Side-chain requirements of a nanobody against a periplasmic heavy metal sensor

A surface that mixes positive charge with hydrocarbon poses a double problem: a binder must cover the nonpolar groups without leaving the neighbouring charges buried and unpaired. The site considered here, on a periplasmic heavy metal sensor from Campylobacterota, is largely helical, with lysines and an arginine set among leucine, methionine and valine, and a tryptophan in an adjoining loop. All structures are predicted, and every effect on binding is a computed judgement of the modelled interface rather than a measurement.

The target sequence is: MLKKSKYLLSAALLGLLVSFTPASQLEAAPMKKGSKPFLIQNPNLPHLTMLVKKMWDSKELALTPKQKKELLQVRKQTLSSVMGLKKKIMPLEQKIAKLSQQGVAPQELKSLVDKVASYKAQATMTHLQCIYDTKKILSKEQLRTLLHK

The starting nanobody is: QVQLQESGGGLVQAGGSLRLSCAASEHTFSPYAVGWFRQAPGKEREFVAAIDWSSGSTYYADSVKGRFTISRDNAKRTQYLQMSSLKPEDTAVYYCAADFLGGTLTKPELVDYWGQGTQVTVSS

The predicted pose of the binder on its target:
Amino acid sequence: MLKKSKYLLSAALLGLLVSFTPASQLEAAPMKKGSKPFLIQNPNLPHLTMLVKKMWDSKELALTPKQKKELLQVRKQTLSSVMGLKKKIMPLEQKIAKLSQQGVAPQELKSLVDKVASYKAQATMTHLQCIYDTKKILSKEQLRTLLHK
Amino acid sequence: QVQLQESGGGLVQAGGSLRLSCAASEHTFSPYAVGWFRQAPGKEREFVAAIDWSSGSTYYADSVKGRFTISRDNAKRTQYLQMSSLKPEDTAVYYCAADFLGGTLTKPELVDYWGQGTQVTVSS
């Protein structure tokens, strides 16, 4: 009787959520490589550092040596900030998950959640700064080339 | 900062095999990609192999395809380079490399973190 209840719950979840995302039936699906769950996901906020790296030596983008030097500095600054923030976010998320699994009430987790949210906001600011600095280095034509690819 | 530590280098006869290992520090997160570069005396550091951490997709320089295999162990946060059919021209310092911001791990100037290097010497 009790051993069959988890299967009925799973079946009901599938039938009920036909209009929802499939995430609810996937149960802790592994996070995809390249996903940045603590950043705003929007095509108007591109990951310019990654796009530039993909076209580093392309004739279409035609980066100058001066631009390459400046872009490497932007990348270095961005890397330092992102790695520092990940070191703060990941242990807090692990702690929240552990306390939630132990049945701690959500209100008791609020201060941890607020701290994670503050660090994730700083990660978004780092991303916005990277976009801003990169756009100042590239010409309008180079930027168009990156974004149409 | 992420620290990368290579091991497994040494002296081997032509036709022989070696397995290089690279472990990341205790502060590791999943990188986008990890890989190996090498530098022979008097030459520039060149790409050898890389693996996308999440997907497991592998990439090889033409000079090592079919002879070298890159792999990773997520639980140990370690990557490996299995080198087989070694030639004297494979003699170099081999460097572990990691990419945490995304993109292709094929240019030395675009590597985010380096290991300190391990010597591989292939005698004829």

Residues are numbered sequentially along each chain, without an antibody numbering scheme, and mutations always refer to the binder. Initially, CDR3 lies across the target's Lys53, Trp56, Arg75 and Leu79, CDR1 reaches its Lys36 and Met83, and CDR2 meets its Lys33. Each candidate is built on the best design so far and compared with it.

1. Assuming the binder acquires Leu101Arg and Glu109Phe, the complex is predicted to be much less stable. In CDR3, Leu101 rests against the target's Arg75 and Leu79, while Glu109 touches and hydrogen-bonds to its Trp56. The candidate cannot be placed reliably, so its contacts are unknown. Arginine would bring like charges together and phenylalanine cannot keep the hydrogen bond; either could be responsible.

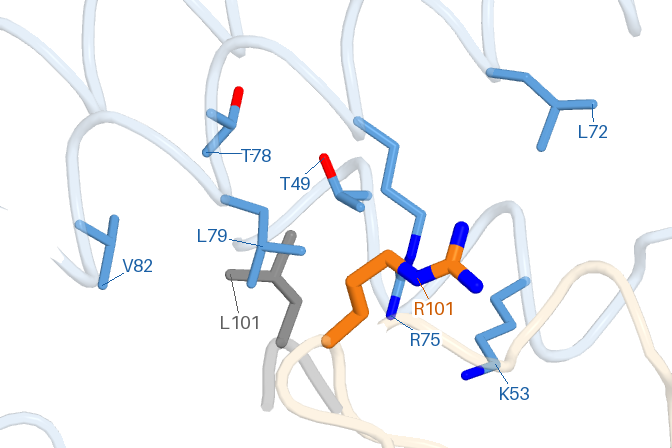
Leu101Arg near the target's Arg75 and Leu79, with the old side chain in gray, the new one in orange and target residues in blue. Dashes in these pictures mark polar contacts in a single prediction; the description keeps to bonds found in a majority of the models.

2. When Tyr59Arg is applied, predicted binding should remain about the same. Neither tyrosine nor arginine at this CDR2 position makes lasting contact with the target, which may explain why the added charge matters little. The starting design is retained.

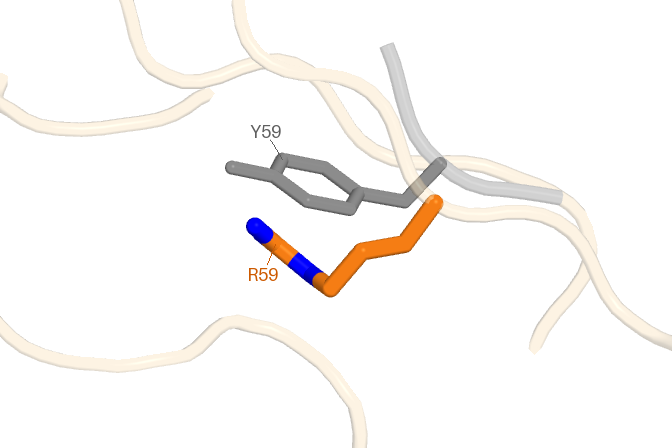
Tyr59Arg, with no target residue near enough to be drawn.

3. For the variant with Asp99Thr and Leu101Phe, predicted affinity falls sharply. Asp99 in CDR3 forms salt bridges with the target's Lys53 and Arg75, which neutral threonine cannot replace, and phenylalanine needs more room than Leu101. With no dependable structure for the candidate, lost charge and added bulk both remain plausible causes.

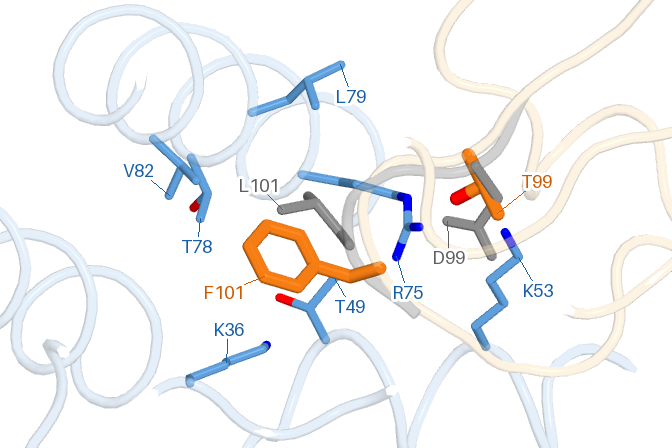
Asp99Thr and Leu101Phe beside the target's Lys53, Arg75 and Leu79.

4. Given Pro31Ala and Asp52Glu, the model expects diminished binding. Pro31 in CDR1 has no persistent target contact, whereas Asp52 in CDR2 forms a salt bridge with the target's Lys33. The new binding mode is uncertain. Alanine could loosen the loop and the longer glutamate could displace the charge, but their effects are not separated.

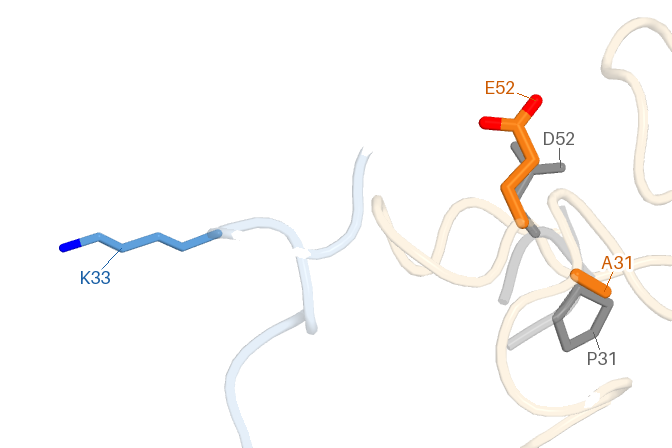
Pro31Ala and Asp52Glu, shown with the target's Lys33.

5. According to the model, Gly102Arg probably lowers affinity. Gly102 in CDR3 hydrogen-bonds through its backbone to the target's Arg75, and the mutant finds no well-defined position on the target. A long, positive side chain presumably suits neither this close backbone approach nor its basic surroundings.

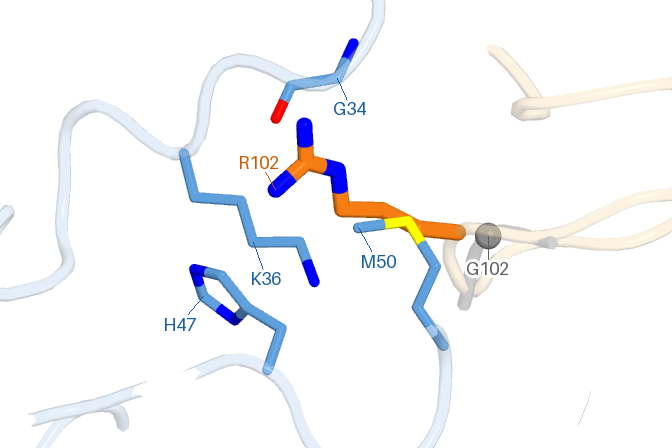
Gly102Arg near the target's Lys36, His47 and Met50.

6. Predicted engagement of the target wanes greatly with Glu109Ser and Tyr113Trp. Glu109 bonds to the target's Trp56, and Tyr113, at the end of CDR3, covers its Leu79 and Met83. Serine may be too short for the first role and tryptophan too large for the second, although the candidate's geometry is too uncertain to show either.

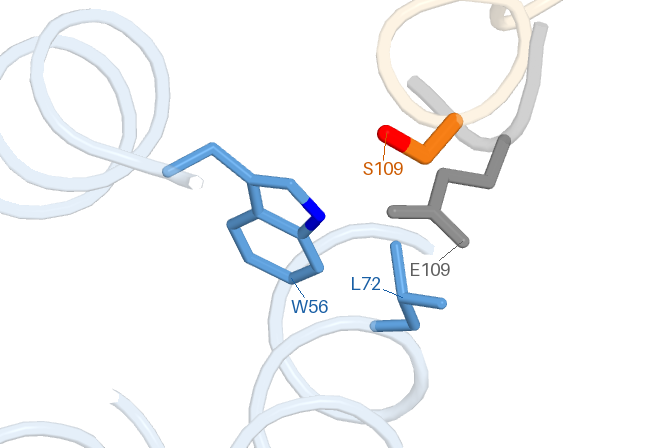
Glu109Ser beside the target's Trp56 and Leu72.

7. With Leu101Phe and Gly103Ala, the modelled complex is less stable. Gly103 in CDR3 only grazes the target's Met50, Lys53 and Lys54, and no reliable arrangement emerges for the mutant. Both candidates containing Phe101 fare poorly, which suggests that a rigid ring fits badly beside the target's Arg75 and Leu79. Each carries a second mutation, however, and here alanine could also restrict the loop.

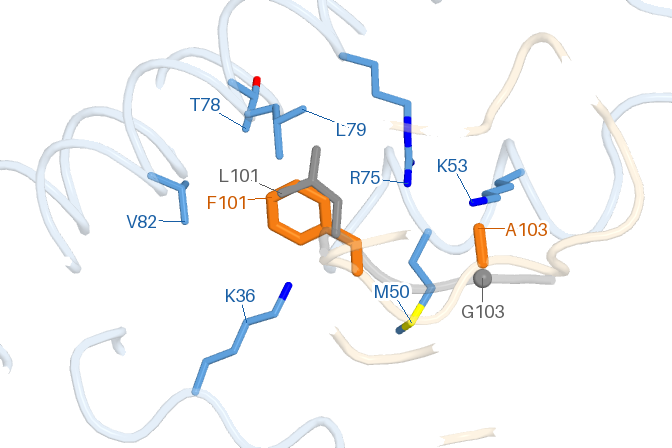
Leu101Phe and Gly103Ala among the target's Met50, Lys53, Arg75 and Leu79.

8. When Tyr32Ser is introduced, binding is expected to persist essentially unchanged. Tyr32 in CDR1 lies against the target's Lys33, Gly34 and Lys36 and hydrogen-bonds to the last; serine keeps none of these contacts. The binder shifts, and its Phe29 leaves the target's Met83, Lys86 and Lys87. Meanwhile Phe100 gains the target's Leu79, and Gly102 a backbone hydrogen bond to its Lys53, so CDR3 appears to compensate. The mutation is not kept.

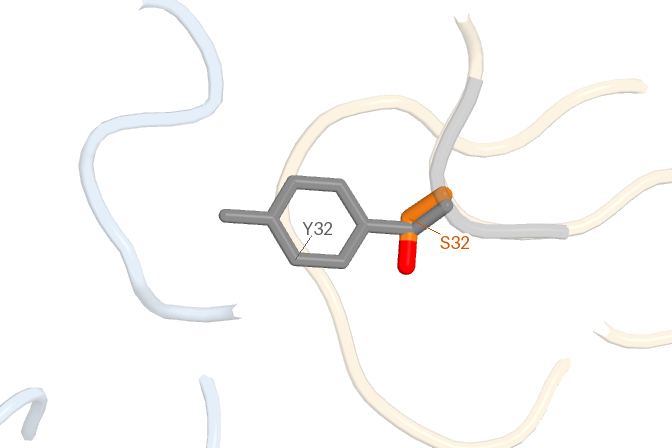
Tyr32Ser, with no target residue within drawing distance.

9. For the variant combining Asp52Glu and Tyr59Arg, predicted affinity rises. The contacts do not explain this: Glu52 gives up the salt bridge to the target's Lys33, Arg59 has no steady partner on the target, and Tyr113 loses the target's Met83. Since Tyr59Arg alone changes little and Asp52Glu fares poorly alongside Pro31Ala, the benefit may depend on the combination. Both mutations are carried forward.

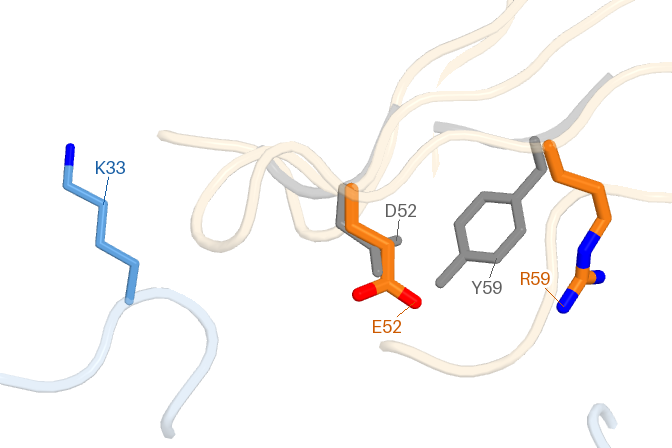
Asp52Glu and Tyr59Arg, shown with the target's Lys33.

10. Given Phe29Trp and Tyr32Ala, the model expects greatly diminished binding. In CDR1, Phe29 lies along the target's Met83, Lys86, Lys87 and Met90, while Tyr32 now touches its Lys36 and bonds to the backbone of its Gly34. The candidate has no trustworthy bound structure. The earlier tolerance of Ser32 casts suspicion on the bulk of Trp29, but that test involved a different residue and background.

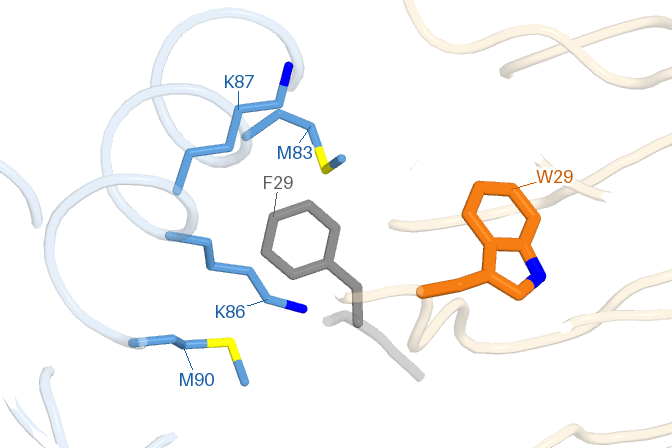
Phe29Trp beside the target's Met83, Lys86, Lys87 and Met90.

11. In the model, Tyr113His probably lowers affinity by a wide margin. Tyrosine rests on the target's Leu79, whereas histidine merely brushes Leu79 and Met83. The binder's Val2 gains the target's Met83, but Phe29, Tyr32 and Leu101 lose the target's Met90, Lys36 and Val82, respectively. The smaller, more polar ring seems to cover this nonpolar patch poorly, with consequences across the interface.

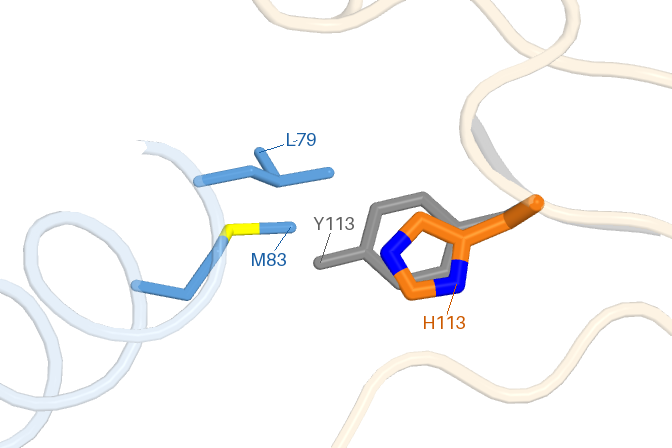
Tyr113His next to the target's Leu79 and Met83.

12. Predicted engagement intensifies with Thr28Tyr and Thr104Ser. In CDR1, Thr28 scarcely reaches the target's Met90, whereas tyrosine lies against Met90 and Pro91, although Phe29 loses its own contact with Met90. In CDR3, a glancing approach by Thr104 to the target's Lys53 and Lys54 becomes a backbone hydrogen bond from Ser104 to Lys53. A broader ring and a less crowded loop could each contribute, and both mutations enter the best design so far.

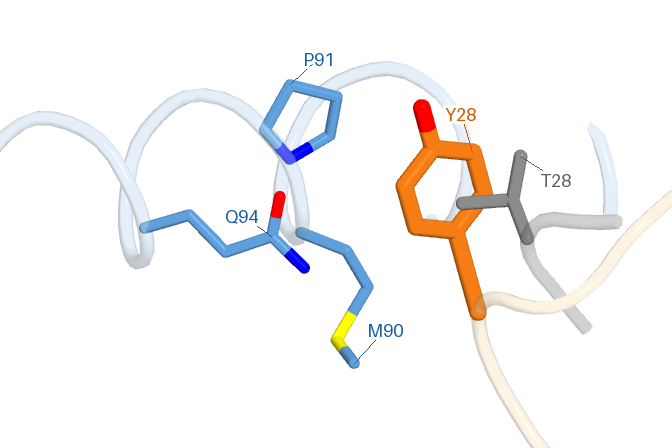
Thr28Tyr beside the target's Met90, Pro91 and Gln94.

13. Assuming the binder acquires Leu101Arg alone, the complex is predicted to be far less stable. Leucine contacts the target's Arg75, Thr78 and Leu79; arginine loses Thr78 and places its charge close to Arg75. The binder shifts, Gly102 exchanges its backbone bond to the target's Arg75 for one to Lys53, and Phe29 leaves the target's Met83 and Lys86. New contacts by Phe100 and Lys107 do not appear to compensate. Charge repulsion is the likely cause, and may also have affected the first candidate.

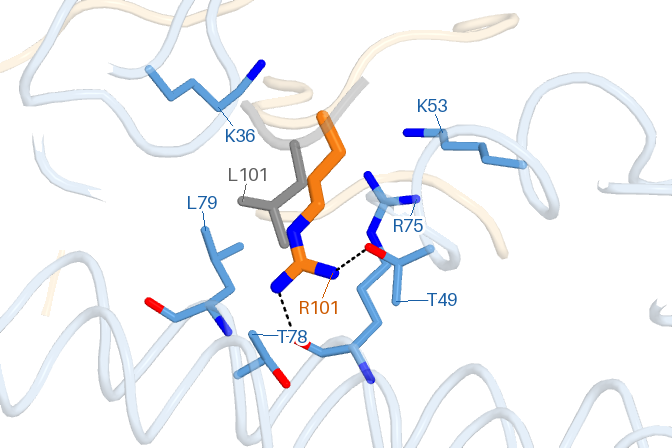
Leu101Arg among the target's Arg75, Thr78 and Leu79.

14. When Ala33Leu is applied, predicted binding should strengthen. Neither side chain at this CDR1 position has a stable target contact. Nevertheless, the binder's Val2 and Tyr28 gain the target's Met83 and Ser30 hydrogen-bonds to its Lys86, while Tyr28 leaves its Pro91 and Phe29 leaves its Lys86. The effect is presumably indirect, with leucine altering how the loop sits. The mutation is carried forward.

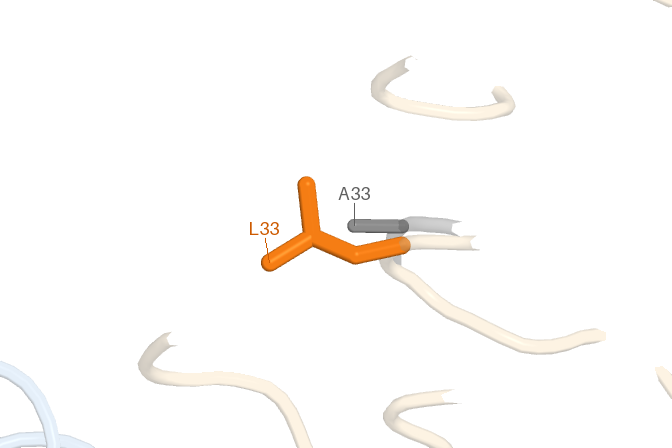
Ala33Leu, with no target residue close enough to appear.

15. For the variant with Tyr28Gln and Glu109Tyr, predicted affinity falls steeply. Tyr28 spans the target's Met83, Lys87 and Met90, of which glutamine keeps only Met90. Tyr109 touches the target's Trp56 and Leu72 but lacks glutamate's hydrogen bond to Trp56. As the binder shifts, Phe29 regains the target's Lys86 and Met90, but Ser30, Phe100 and Ser104 lose contacts with its Lys86, Leu79 and Lys53, respectively. Either mutation could be responsible, although all three replacements of Glu109 occur in poor candidates.

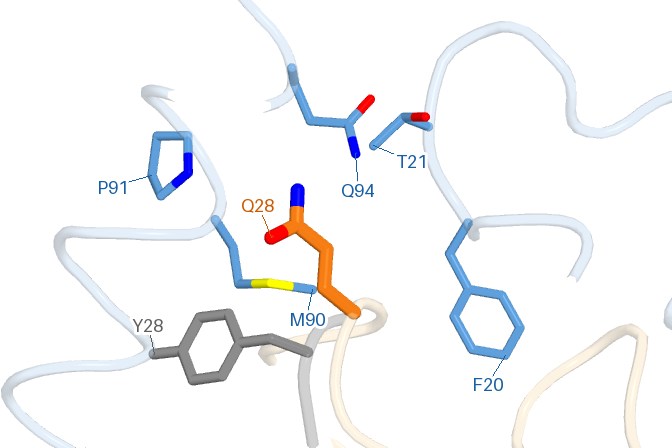
Tyr28Gln near the target's Met90, Pro91 and Gln94.

16. Given Asp99Glu and Leu110Glu, the model expects much weaker binding. Asp99 pairs with the target's Lys53 and Arg75, while Leu110 in CDR3 lies on its Lys53 and Trp56 and makes a backbone hydrogen bond to Lys53. The mutant's placement is unresolved. Glu99 may overreach its partners, and Glu110 would put a charge against an aromatic face, so added acidity need not suit a basic site.

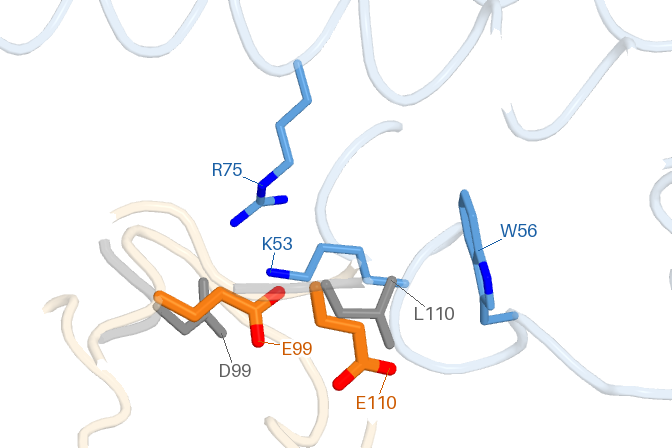
Asp99Glu and Leu110Glu beside the target's Lys53, Trp56 and Arg75.

17. By the model's estimate, Ser104Phe with Asp112Thr probably lowers affinity greatly. Ser104 sits against the target's Lys53, and Asp112 in CDR3 now forms salt bridges with its Lys53 and Arg75 while touching its Leu79. No convincing complex is obtained. Threonine removes the charge pairing and phenylalanine may crowd the lysine, but neither effect is isolated.

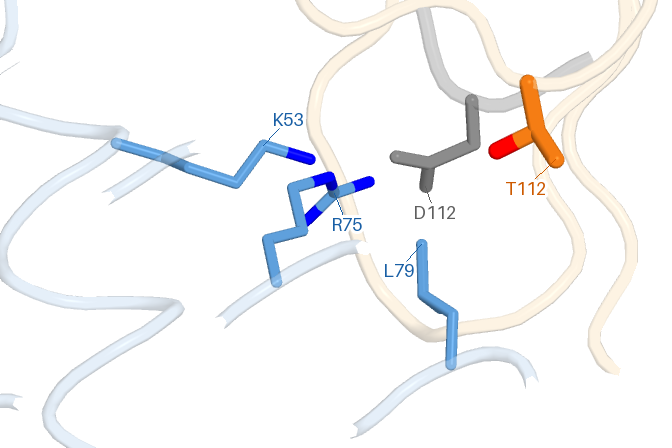
Asp112Thr next to the target's Lys53, Arg75 and Leu79.

The best design overall is candidate 14, which carries Thr28Tyr, Ala33Leu, Asp52Glu, Tyr59Arg and Thr104Ser. It is predicted to bind far better than the starting nanobody, with moderate confidence in the modelled interface.

Its sequence is: QVQLQESGGGLVQAGGSLRLSCAASEHYFSPYLVGWFRQAPGKEREFVAAIEWSSGSTRYADSVKGRFTISRDNAKRTQYLQMSSLKPEDTAVYYCAADFLGGSLTKPELVDYWGQGTQVTVSS

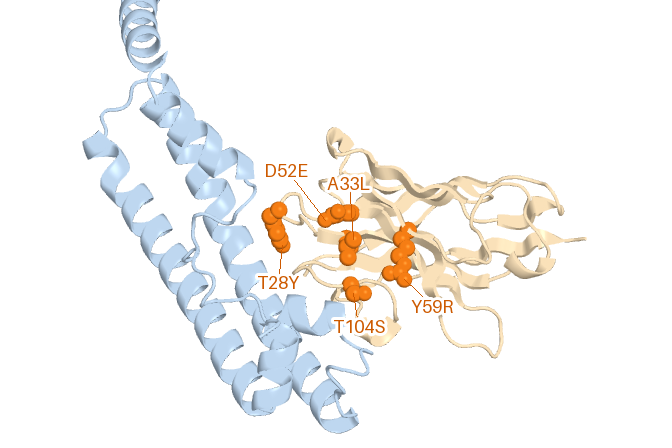
The whole final complex, with the target in pale blue, the binder in pale orange and side chains that differ from the start as orange spheres.

The predictions favor a binder that meets the target's Lys53 and Arg75 with short acidic side chains, Asp99 and Asp112, and with backbone hydrogen bonds from Gly102, Ser104 and Leu110. Around this polar centre they favor fitted nonpolar contacts: Leu101, Phe100 and Tyr113 over the target's Leu79, and the rings of Tyr28 and Phe29 at its Met83. The target's Trp56 is met by nonpolar Leu110 and a hydrogen bond from Glu109. Leu33 and the pair Glu52 and Arg59 are also favored, without direct contact, whereas Tyr32 appears replaceable in the starting design.

The clearest changes to avoid, on these predictions, are arginine at binder positions 101 and 102 and histidine at 113. Evidence from paired mutations also argues, less firmly, against altering Asp99, Glu109 or Asp112, placing a charge at 110, or introducing larger rings at 29, 101, 104 and 113.